Reading the interface between a minibinder and aspartate racemase

The binder covers a mostly helical face of aspartate racemase from Alteromonadales, where aliphatic and aromatic side chains lie among charged ones. It has 80 residues and reaches this surface with three helices.

Target sequence, possibly one domain of the enzyme: MRTRNTINFIIDKYKAAGATSIIPCNSVRFVSDFIGELPERWESYDRDKLIKAVREICELGVTKGKLKRKREKNSKGYIYLIIS

Starting binder: SDDDDFDDDDDFFLALVFLLIYLFRNTAAKNSPSEKYNILSSIYSEVMSAFAEDGVEDPELYEFISDIFQRMFRKLREEA

Co-folded model of the target and the binder:
């Protein structure tokens, strides 16, 4: 059971930074590219599972009225717009 | 047996950390090295506080998050 404070914390950070959207598949890919290599003991973490987890966090944000789901054309994913 | 479910705390909290690191990369890119370091330190502190408030008791998760942030701090020192 995840707390509402964690979801609000993330969305508030995105708002404060001037972001208008969250794109789950891009966030996982960019972090992996930024770090370069994940630590060997965590090699078993599946990127698809992490993308699914980010998407589920965003869906909780939609349920709470903090995000609005928008289907991206020519893509299998969603864009999550931050409601200001 | 738990491989396909979202109930794994590691997956949930890793996703939160990855979202924060992605945000840091996108918003701090034009900051000075000392400003970047301060922003990253603040994010790390807030992540650790949020996990403690949520009652996260997974030593391996805490160690993994710390390792990720240590790698990011090292990258900032190399760019300075």

All structures and outcomes here are model predictions, and none has been checked by experiment. Mutations are always in the binder. Each mutant is made from and compared with the baseline, the best design so far, which changes only when a mutant is carried forward.

1. R71L replaces an arginine on helix 3 that lies against target Ile35 and Pro39. With R71L, the binder is predicted to hold the target more firmly, and this mutant becomes the baseline. The pose shifts, and the leucine meets target Phe34, Glu37 and Leu38. A nonpolar side chain probably suits this largely greasy patch, though rearranged helix 1 contacts may also contribute.

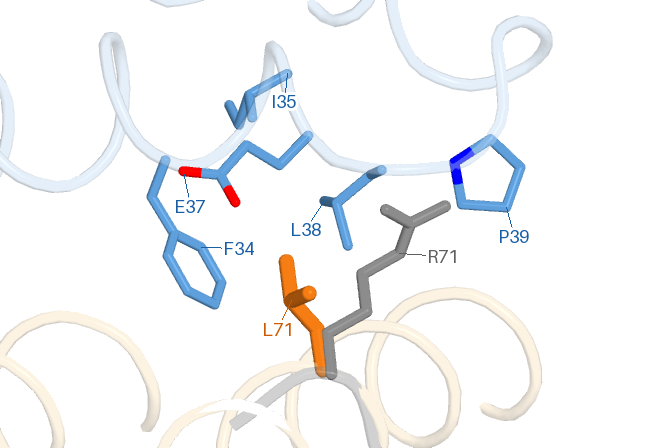
R71L near target Phe34, Ile35, Glu37, Leu38 and Pro39, with the old side chain gray, the new one orange and target residues blue. These views use one predicted model apiece and draw its polar contacts as dashes; the description keeps to bonds found in a majority of the models.

2. F64M changes a helix 3 ring that touches target Leu38, Trp42 and Tyr45. In this model, F64M appears to leave the binder better at binding, and it is carried forward. The methionine touches only target Trp42, which binder Leu14 and Phe18 now reach too. A flexible side chain may let its neighbors settle around the tryptophan.

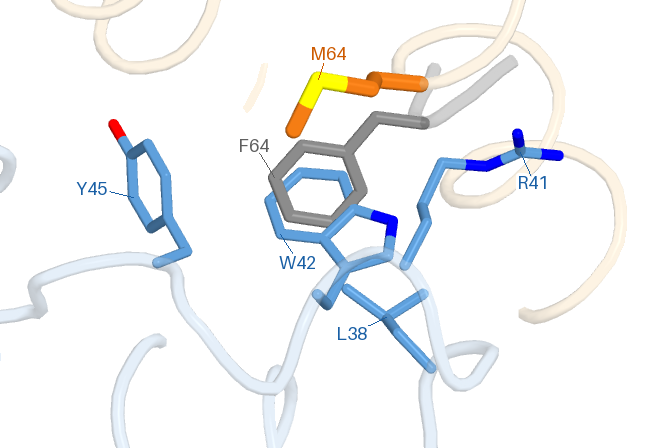
F64M beside target Leu38, Arg41, Trp42 and Tyr45.

3. Consider L19Y/F51Y/D54N. On helix 1, binder Leu19 touches target Val54 and Ile57 and hydrogen-bonds to Tyr14 through the backbone. On helix 2, Phe51 touches target Thr6, while Asp54 meets target Arg2 and hydrogen-bonds to Asn5 and Thr6. Predicted affinity is lowered. The tyrosine at 19 turns toward target Tyr14, Asn26 and Ser27, position 51 loses steady contact, and the asparagine keeps only Arg2. Leaving the aliphatic patch is one plausible cost.

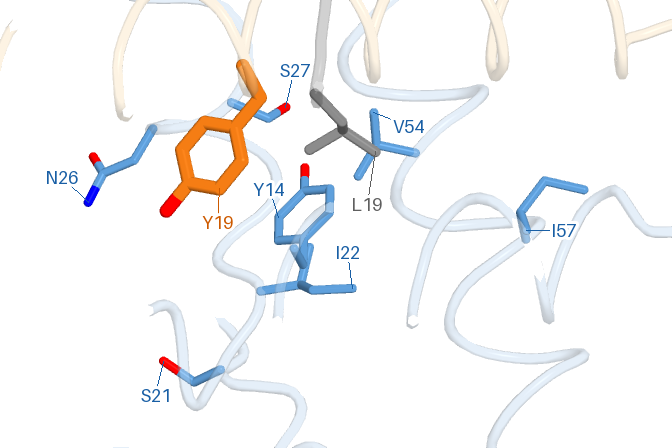
L19Y among target Tyr14, Asn26, Ser27, Val54 and Ile57.

4. D11I/L19K/I68Y alters the same leucine, along with binder Asp11, which touches target Lys49 and hydrogen-bonds to Tyr45, and binder Ile68, which meets target Phe34, Leu38 and Trp42. With these mutations, the modelled hold is far weaker. No reliable pose emerges, so there are no new contacts to read. Burying a lysine among nonpolar groups could be costly, as could crowding at 68.

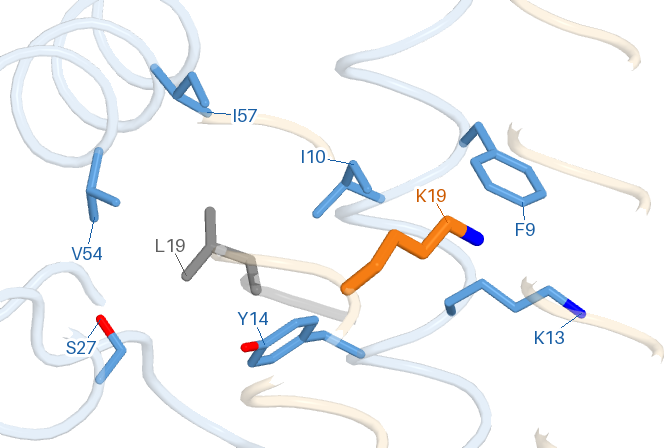
L19K laid onto the baseline's pose, near target Ile10, Tyr14, Val54 and Ile57.

5. A15L enlarges a helix 1 alanine that faces target Ala53 and Val54. In this model, A15L appears to make the binder worse at binding. The leucine keeps both partners and adds target Ile57, but binder Leu16 and Leu19 lose that residue. Extra bulk here seems to displace useful neighbors.

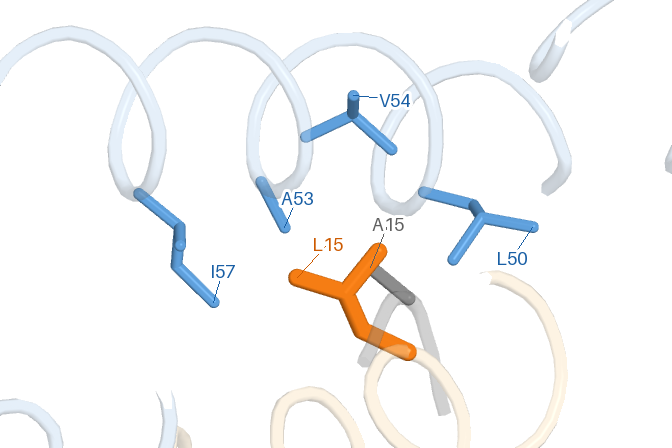
A15L facing target Leu50, Ala53, Val54 and Ile57.

6. Take L14Y/R25F/V56W. Binder Leu14 rests on target Trp42 and Tyr45, Arg25 lies against target Phe30, and Val56, in a loop, grazes target Arg2. Computed affinity falls. The new rings at 14 and 25 keep the same partners, while the tryptophan finds no steady one. Binder Leu16 slips off target Ile57, but the contacts offer no clear explanation.

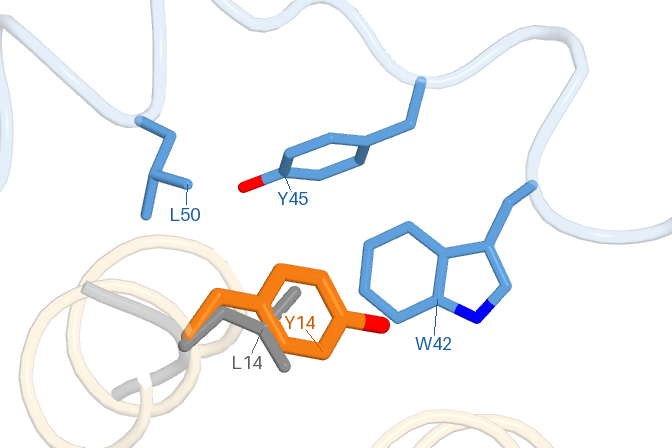
L14Y next to target Trp42, Tyr45 and Leu50.

7. D11E/D54E/L71I lengthens the aspartates that hydrogen-bond to target Tyr45 and to target Asn5 and Thr6, and reshapes the leucine on target Phe34, Glu37 and Leu38. The binder is predicted to hold about as firmly as before, so the baseline stays. The isoleucine keeps all the leucine's partners. The glutamates remain by target Lys49 and Arg2 without the old hydrogen bonds, suggesting that those bonds are dispensable.

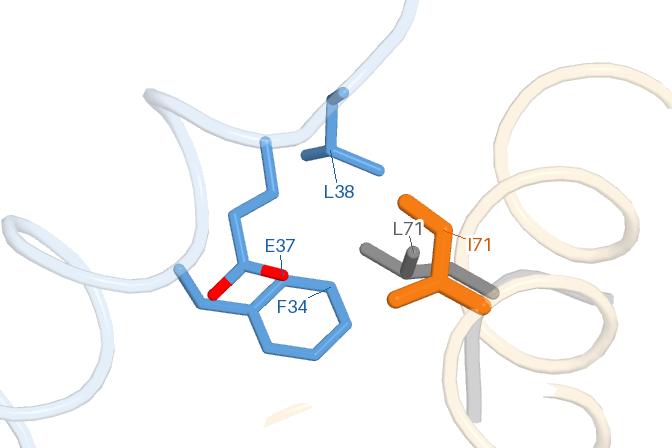
L71I against target Phe34, Glu37 and Leu38.

8. L20A/L23G/D54Q trims two helix 1 leucines and neutralizes the aspartate by target Asn5 and Thr6. Binder Leu20 covers target Phe9, Ile10 and Lys13, and Leu23 covers target Lys13, Tyr14 and Ala17. In this model, the mutant appears worse at binding. The alanine retains only Ile10, the glycine has just a backbone hydrogen bond to Tyr14, and the glutamine bonds to target Thr3. Binder Glu46 also loses its salt bridge to Lys13. Reduced nonpolar coverage is a likely cause, and glycine may loosen the helix.

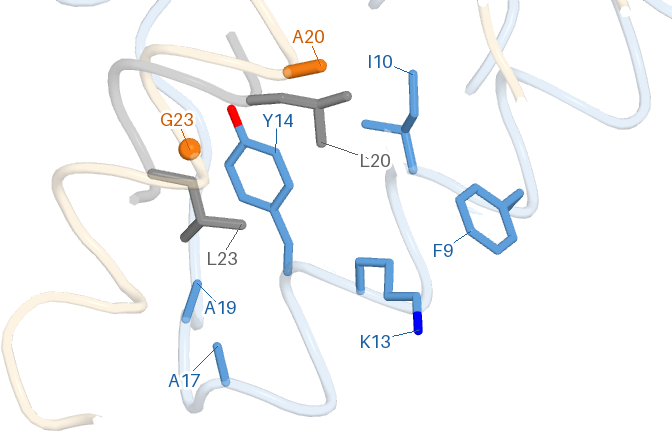
L20A and L23G opposite target Phe9, Ile10, Lys13, Tyr14 and Ala17.

9. Consider S42E/D67L/L71H. Binder Ser42 has no steady partner, and Leu71 sits on the patch around target Phe34. Binder Asp67 touches target Pro39, forms a salt bridge with Arg41 and hydrogen-bonds to Trp42. Predicted affinity is lowered. The glutamate pairs with target Lys13 and the histidine keeps the patch, but the leucine at 67 only brushes Pro39. Losing the aspartate's polar links may outweigh the new ion pair.

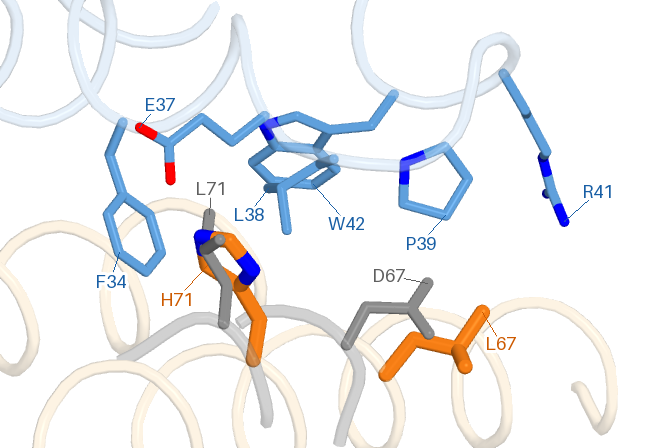
L71H and D67L near target Phe34, Glu37, Leu38, Pro39, Arg41 and Trp42.

10. A15I/I21P/E46Q changes the alanine facing target Ala53 and Val54, an isoleucine on target Phe30, and a helix 2 glutamate that touches target Phe9 and pairs with Lys13. With these mutations, the computed hold is much weaker, and no dependable pose is found. Proline lacks the amide hydrogen a helix needs, isoleucine may crowd position 15, and glutamine removes a charge. Any of these could be responsible.

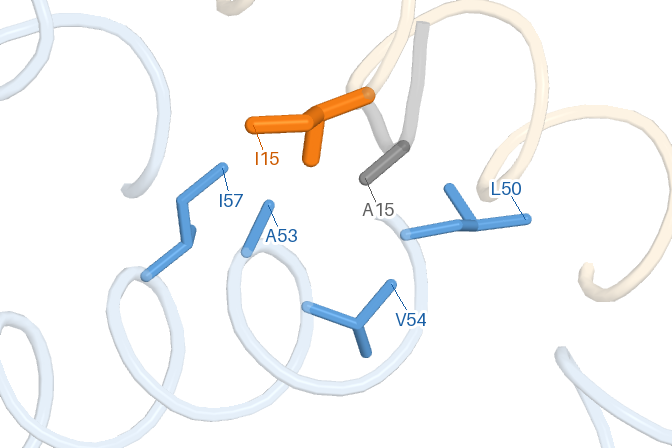
A15I by target Leu50, Ala53, Val54 and Ile57.

11. F12I removes a helix 1 ring that contacts target Thr3, Ile57 and Leu60. In this model, F12I leaves the binder no better or worse at binding, and it is not kept. The isoleucine touches target Thr3, Thr6, Ala53 and Ile57. This site apparently accepts nonpolar bulk without requiring a ring.

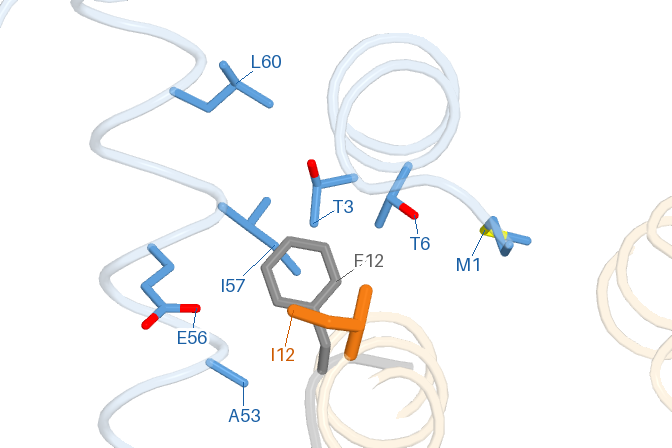
F12I among target Thr3, Thr6, Ala53, Ile57 and Leu60.

12. Take D2N/L16I/F18H. Binder Asp2, in a loop, has no steady contact. On helix 1, Leu16 touches target Thr6, Ile10 and Ile57, and Phe18 touches target Val31, Phe34, Trp42 and Leu50. Predicted affinity is raised greatly, giving a new baseline. The asparagine stays free and the isoleucine keeps only Thr6. The histidine nestles among target Val28, Val31, Tyr45 and Leu50 and hydrogen-bonds to Tyr45. A ring that both packs and bonds is an appealing explanation, but no mutant isolates it.

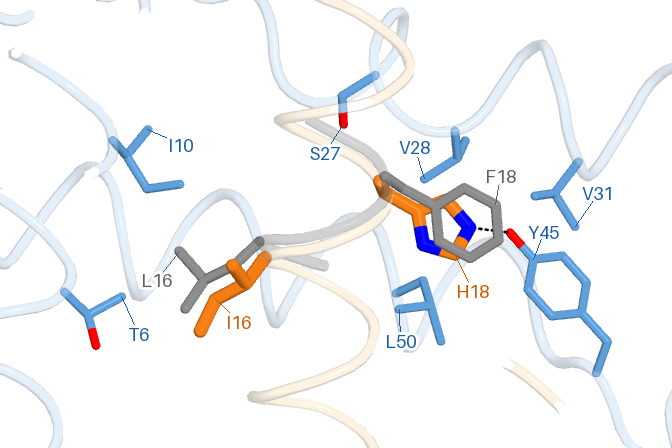
F18H and L16I with target Thr6, Ile10, Val28, Val31, Tyr45 and Leu50.

13. A15N/Y22F/E46D alters the alanine facing target Ala53 and Val54, a tyrosine that rests on target Asn26 and Ser27 and hydrogen-bonds to Asn26, and the glutamate by target Phe9 and Lys13. The binder is predicted to hold far less firmly. The aspartate preserves its contacts, but the asparagine merely grazes target Thr6 and the phenylalanine target Tyr14. Binder His18 also loses target Tyr45. Helix 1 seems unseated, perhaps by a polar group at 15 or the missing hydroxyl at 22.

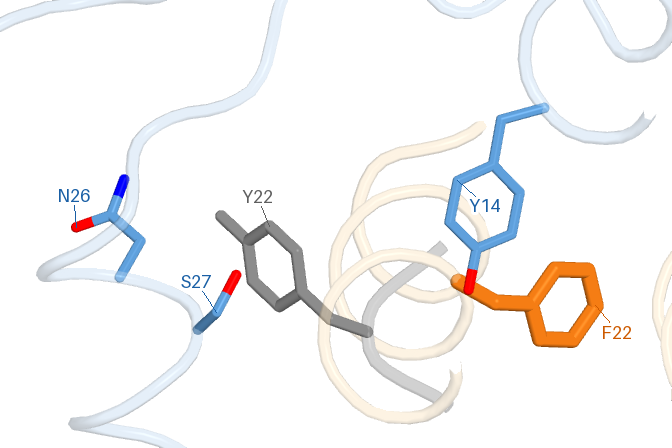
Y22F near target Tyr14, Asn26 and Ser27.

14. A50H replaces a helix 2 alanine with no steady target contact. In this model, binding appears about the same, and the alanine stays. The histidine does reach target Asn5, Thr6 and Phe9, with a hydrogen bond to Thr6. Those gains may only repay the cost of taking a polar ring out of water.

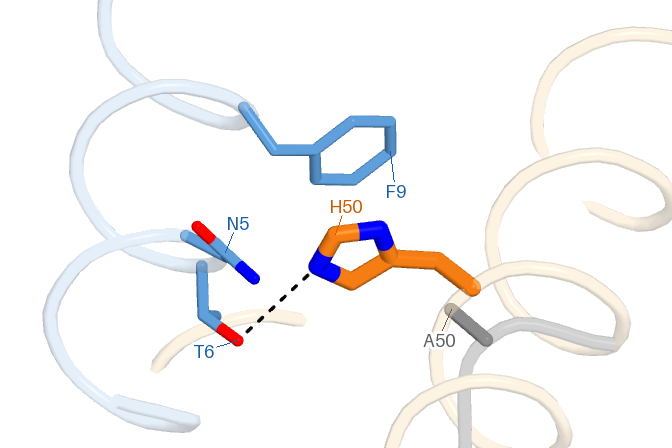
A50H beside target Asn5, Thr6 and Phe9.

15. Consider L19S/E46R/K75R. Binder Leu19 now spans target Ile10, Tyr14, Val54 and Ile57, and Glu46 pairs with target Lys13. Binder Lys75 touches target Phe30 and Phe34 and pairs with Glu37. Computed affinity drops sharply. The serine makes only a backbone hydrogen bond with target Ser27, and the arginine at 46 puts positive charge beside Lys13. The arginine at 75 keeps the salt bridge, so lost packing and charge repulsion are the likelier causes.

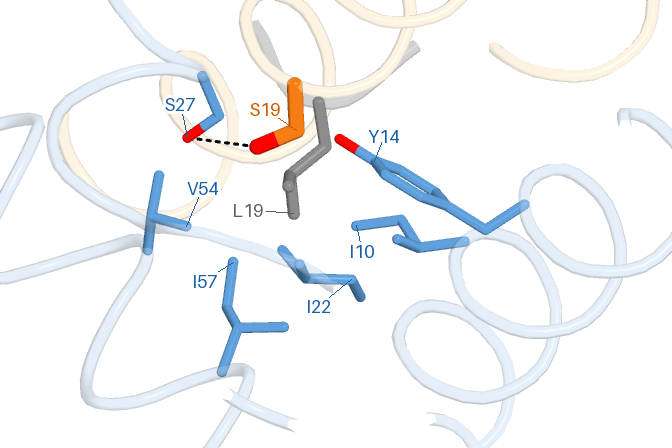
L19S among target Ile10, Tyr14, Ser27, Val54 and Ile57.

16. E63Q neutralizes a helix 3 glutamate that forms a salt bridge with target Arg41. With E63Q, the binder is expected to hold just as firmly, and the baseline stands. The glutamine still lies against Arg41 without the ion pair. That bridge probably adds little, as is common where water screens charges.

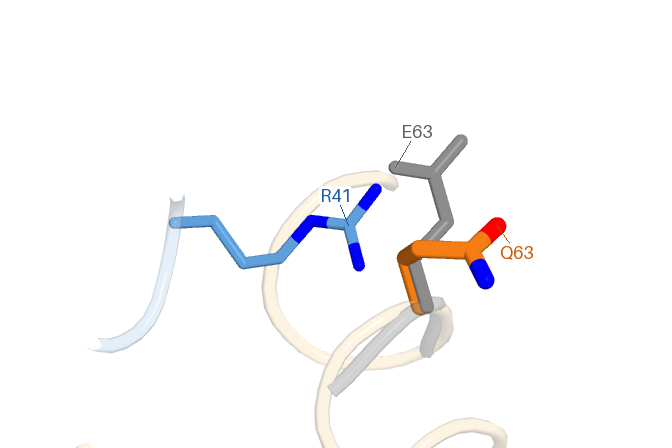
E63Q next to target Arg41.

17. D9E/I16M/L71A changes an aspartate with no steady partner, the isoleucine on target Thr6, and the leucine now touching target Phe30, Glu37 and Leu38. In this model, the mutant appears far worse at binding. The glutamate stays free and the methionine adds target Ile10, but the alanine reaches only target Ile35. Binder His18 again loses target Tyr45. Too little bulk at 71 is a plausible cause, though the methionine could also disturb helix 1.

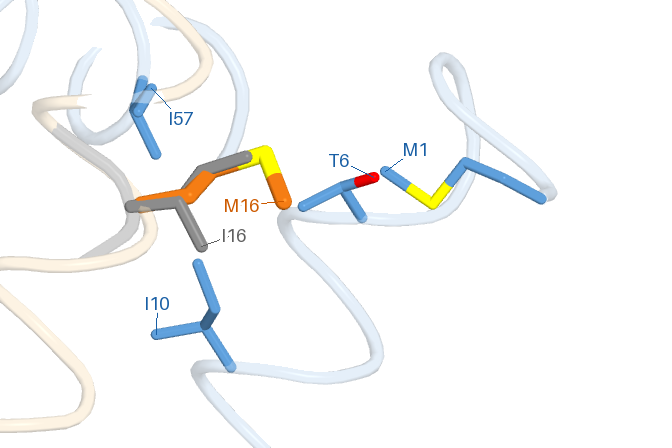
I16M near target Met1, Thr6, Ile10 and Ile57.

18. Take D11L/R25E/I43Y. Binder Asp11 now forms a salt bridge with target Lys49, Arg25 lies on target Phe30, and Ile43, on helix 2, has no steady contact. Predicted affinity is raised, and the mutant is carried forward. The leucine packs against target Lys49 and Leu50, the glutamate stays on Phe30, and the tyrosine reaches target Lys13. Covering the lysines' hydrocarbon stems may help, although the mutations share the credit.

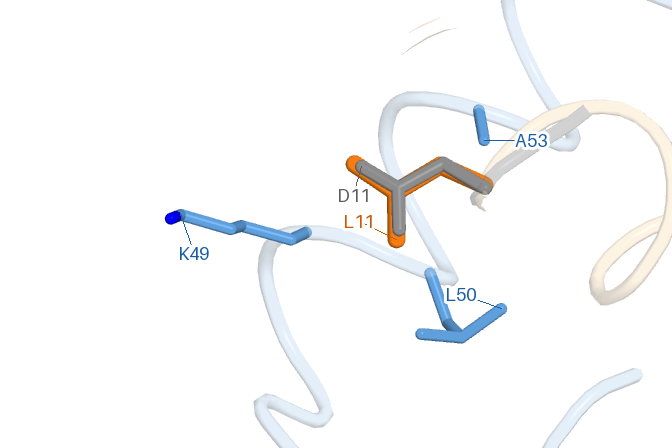
D11L by target Lys49, Leu50 and Ala53.

Mutant 18 is the best design overall and carries D2N/D11L/L16I/F18H/R25E/I43Y/F64M/R71L. It is predicted to bind far better than the starting binder, with a confidently modelled interface.

Final binder: SNDDDFDDDDLFFLAIVHLLIYLFENTAAKNSPSEKYNILSSYYSEVMSAFAEDGVEDPELYEMISDIFQLMFRKLREEA

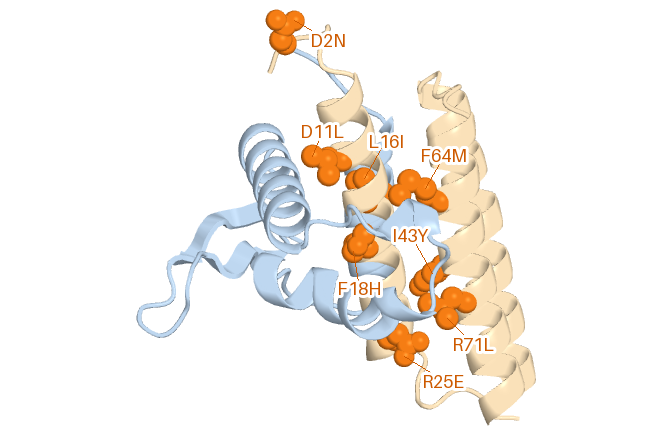
The final complex, with the target pale blue, the binder pale orange and side chains that differ from the start as orange spheres.

The predictions favor a largely nonpolar helix 1 as the core of the interface. Binder position 15 does best as a small alanine against target Ala53 and Val54, while position 12 accepts phenylalanine or isoleucine by target Ile57. Evidence from combined mutations supports leucine at 19, 20 and 23, covering target Ile10, Lys13, Tyr14 and Val54. It likewise supports histidine at 18 beside target Tyr45, tyrosine at 22 by target Asn26, and leucine at 11 by target Lys49 and Leu50.

On helix 3, the predictions favor methionine at 64 against target Trp42, and leucine or probably isoleucine at 71 by target Leu38. Binder Glu46 opposite target Lys13 and Asp67 by target Arg41 and Trp42 seem worth keeping, whereas the charge at 63 is optional. They argue against bulk at 15 and, less conclusively, against polar residues at 19, shrinking 20, 23 or 71, proline within helix 1, and positive charge at 46.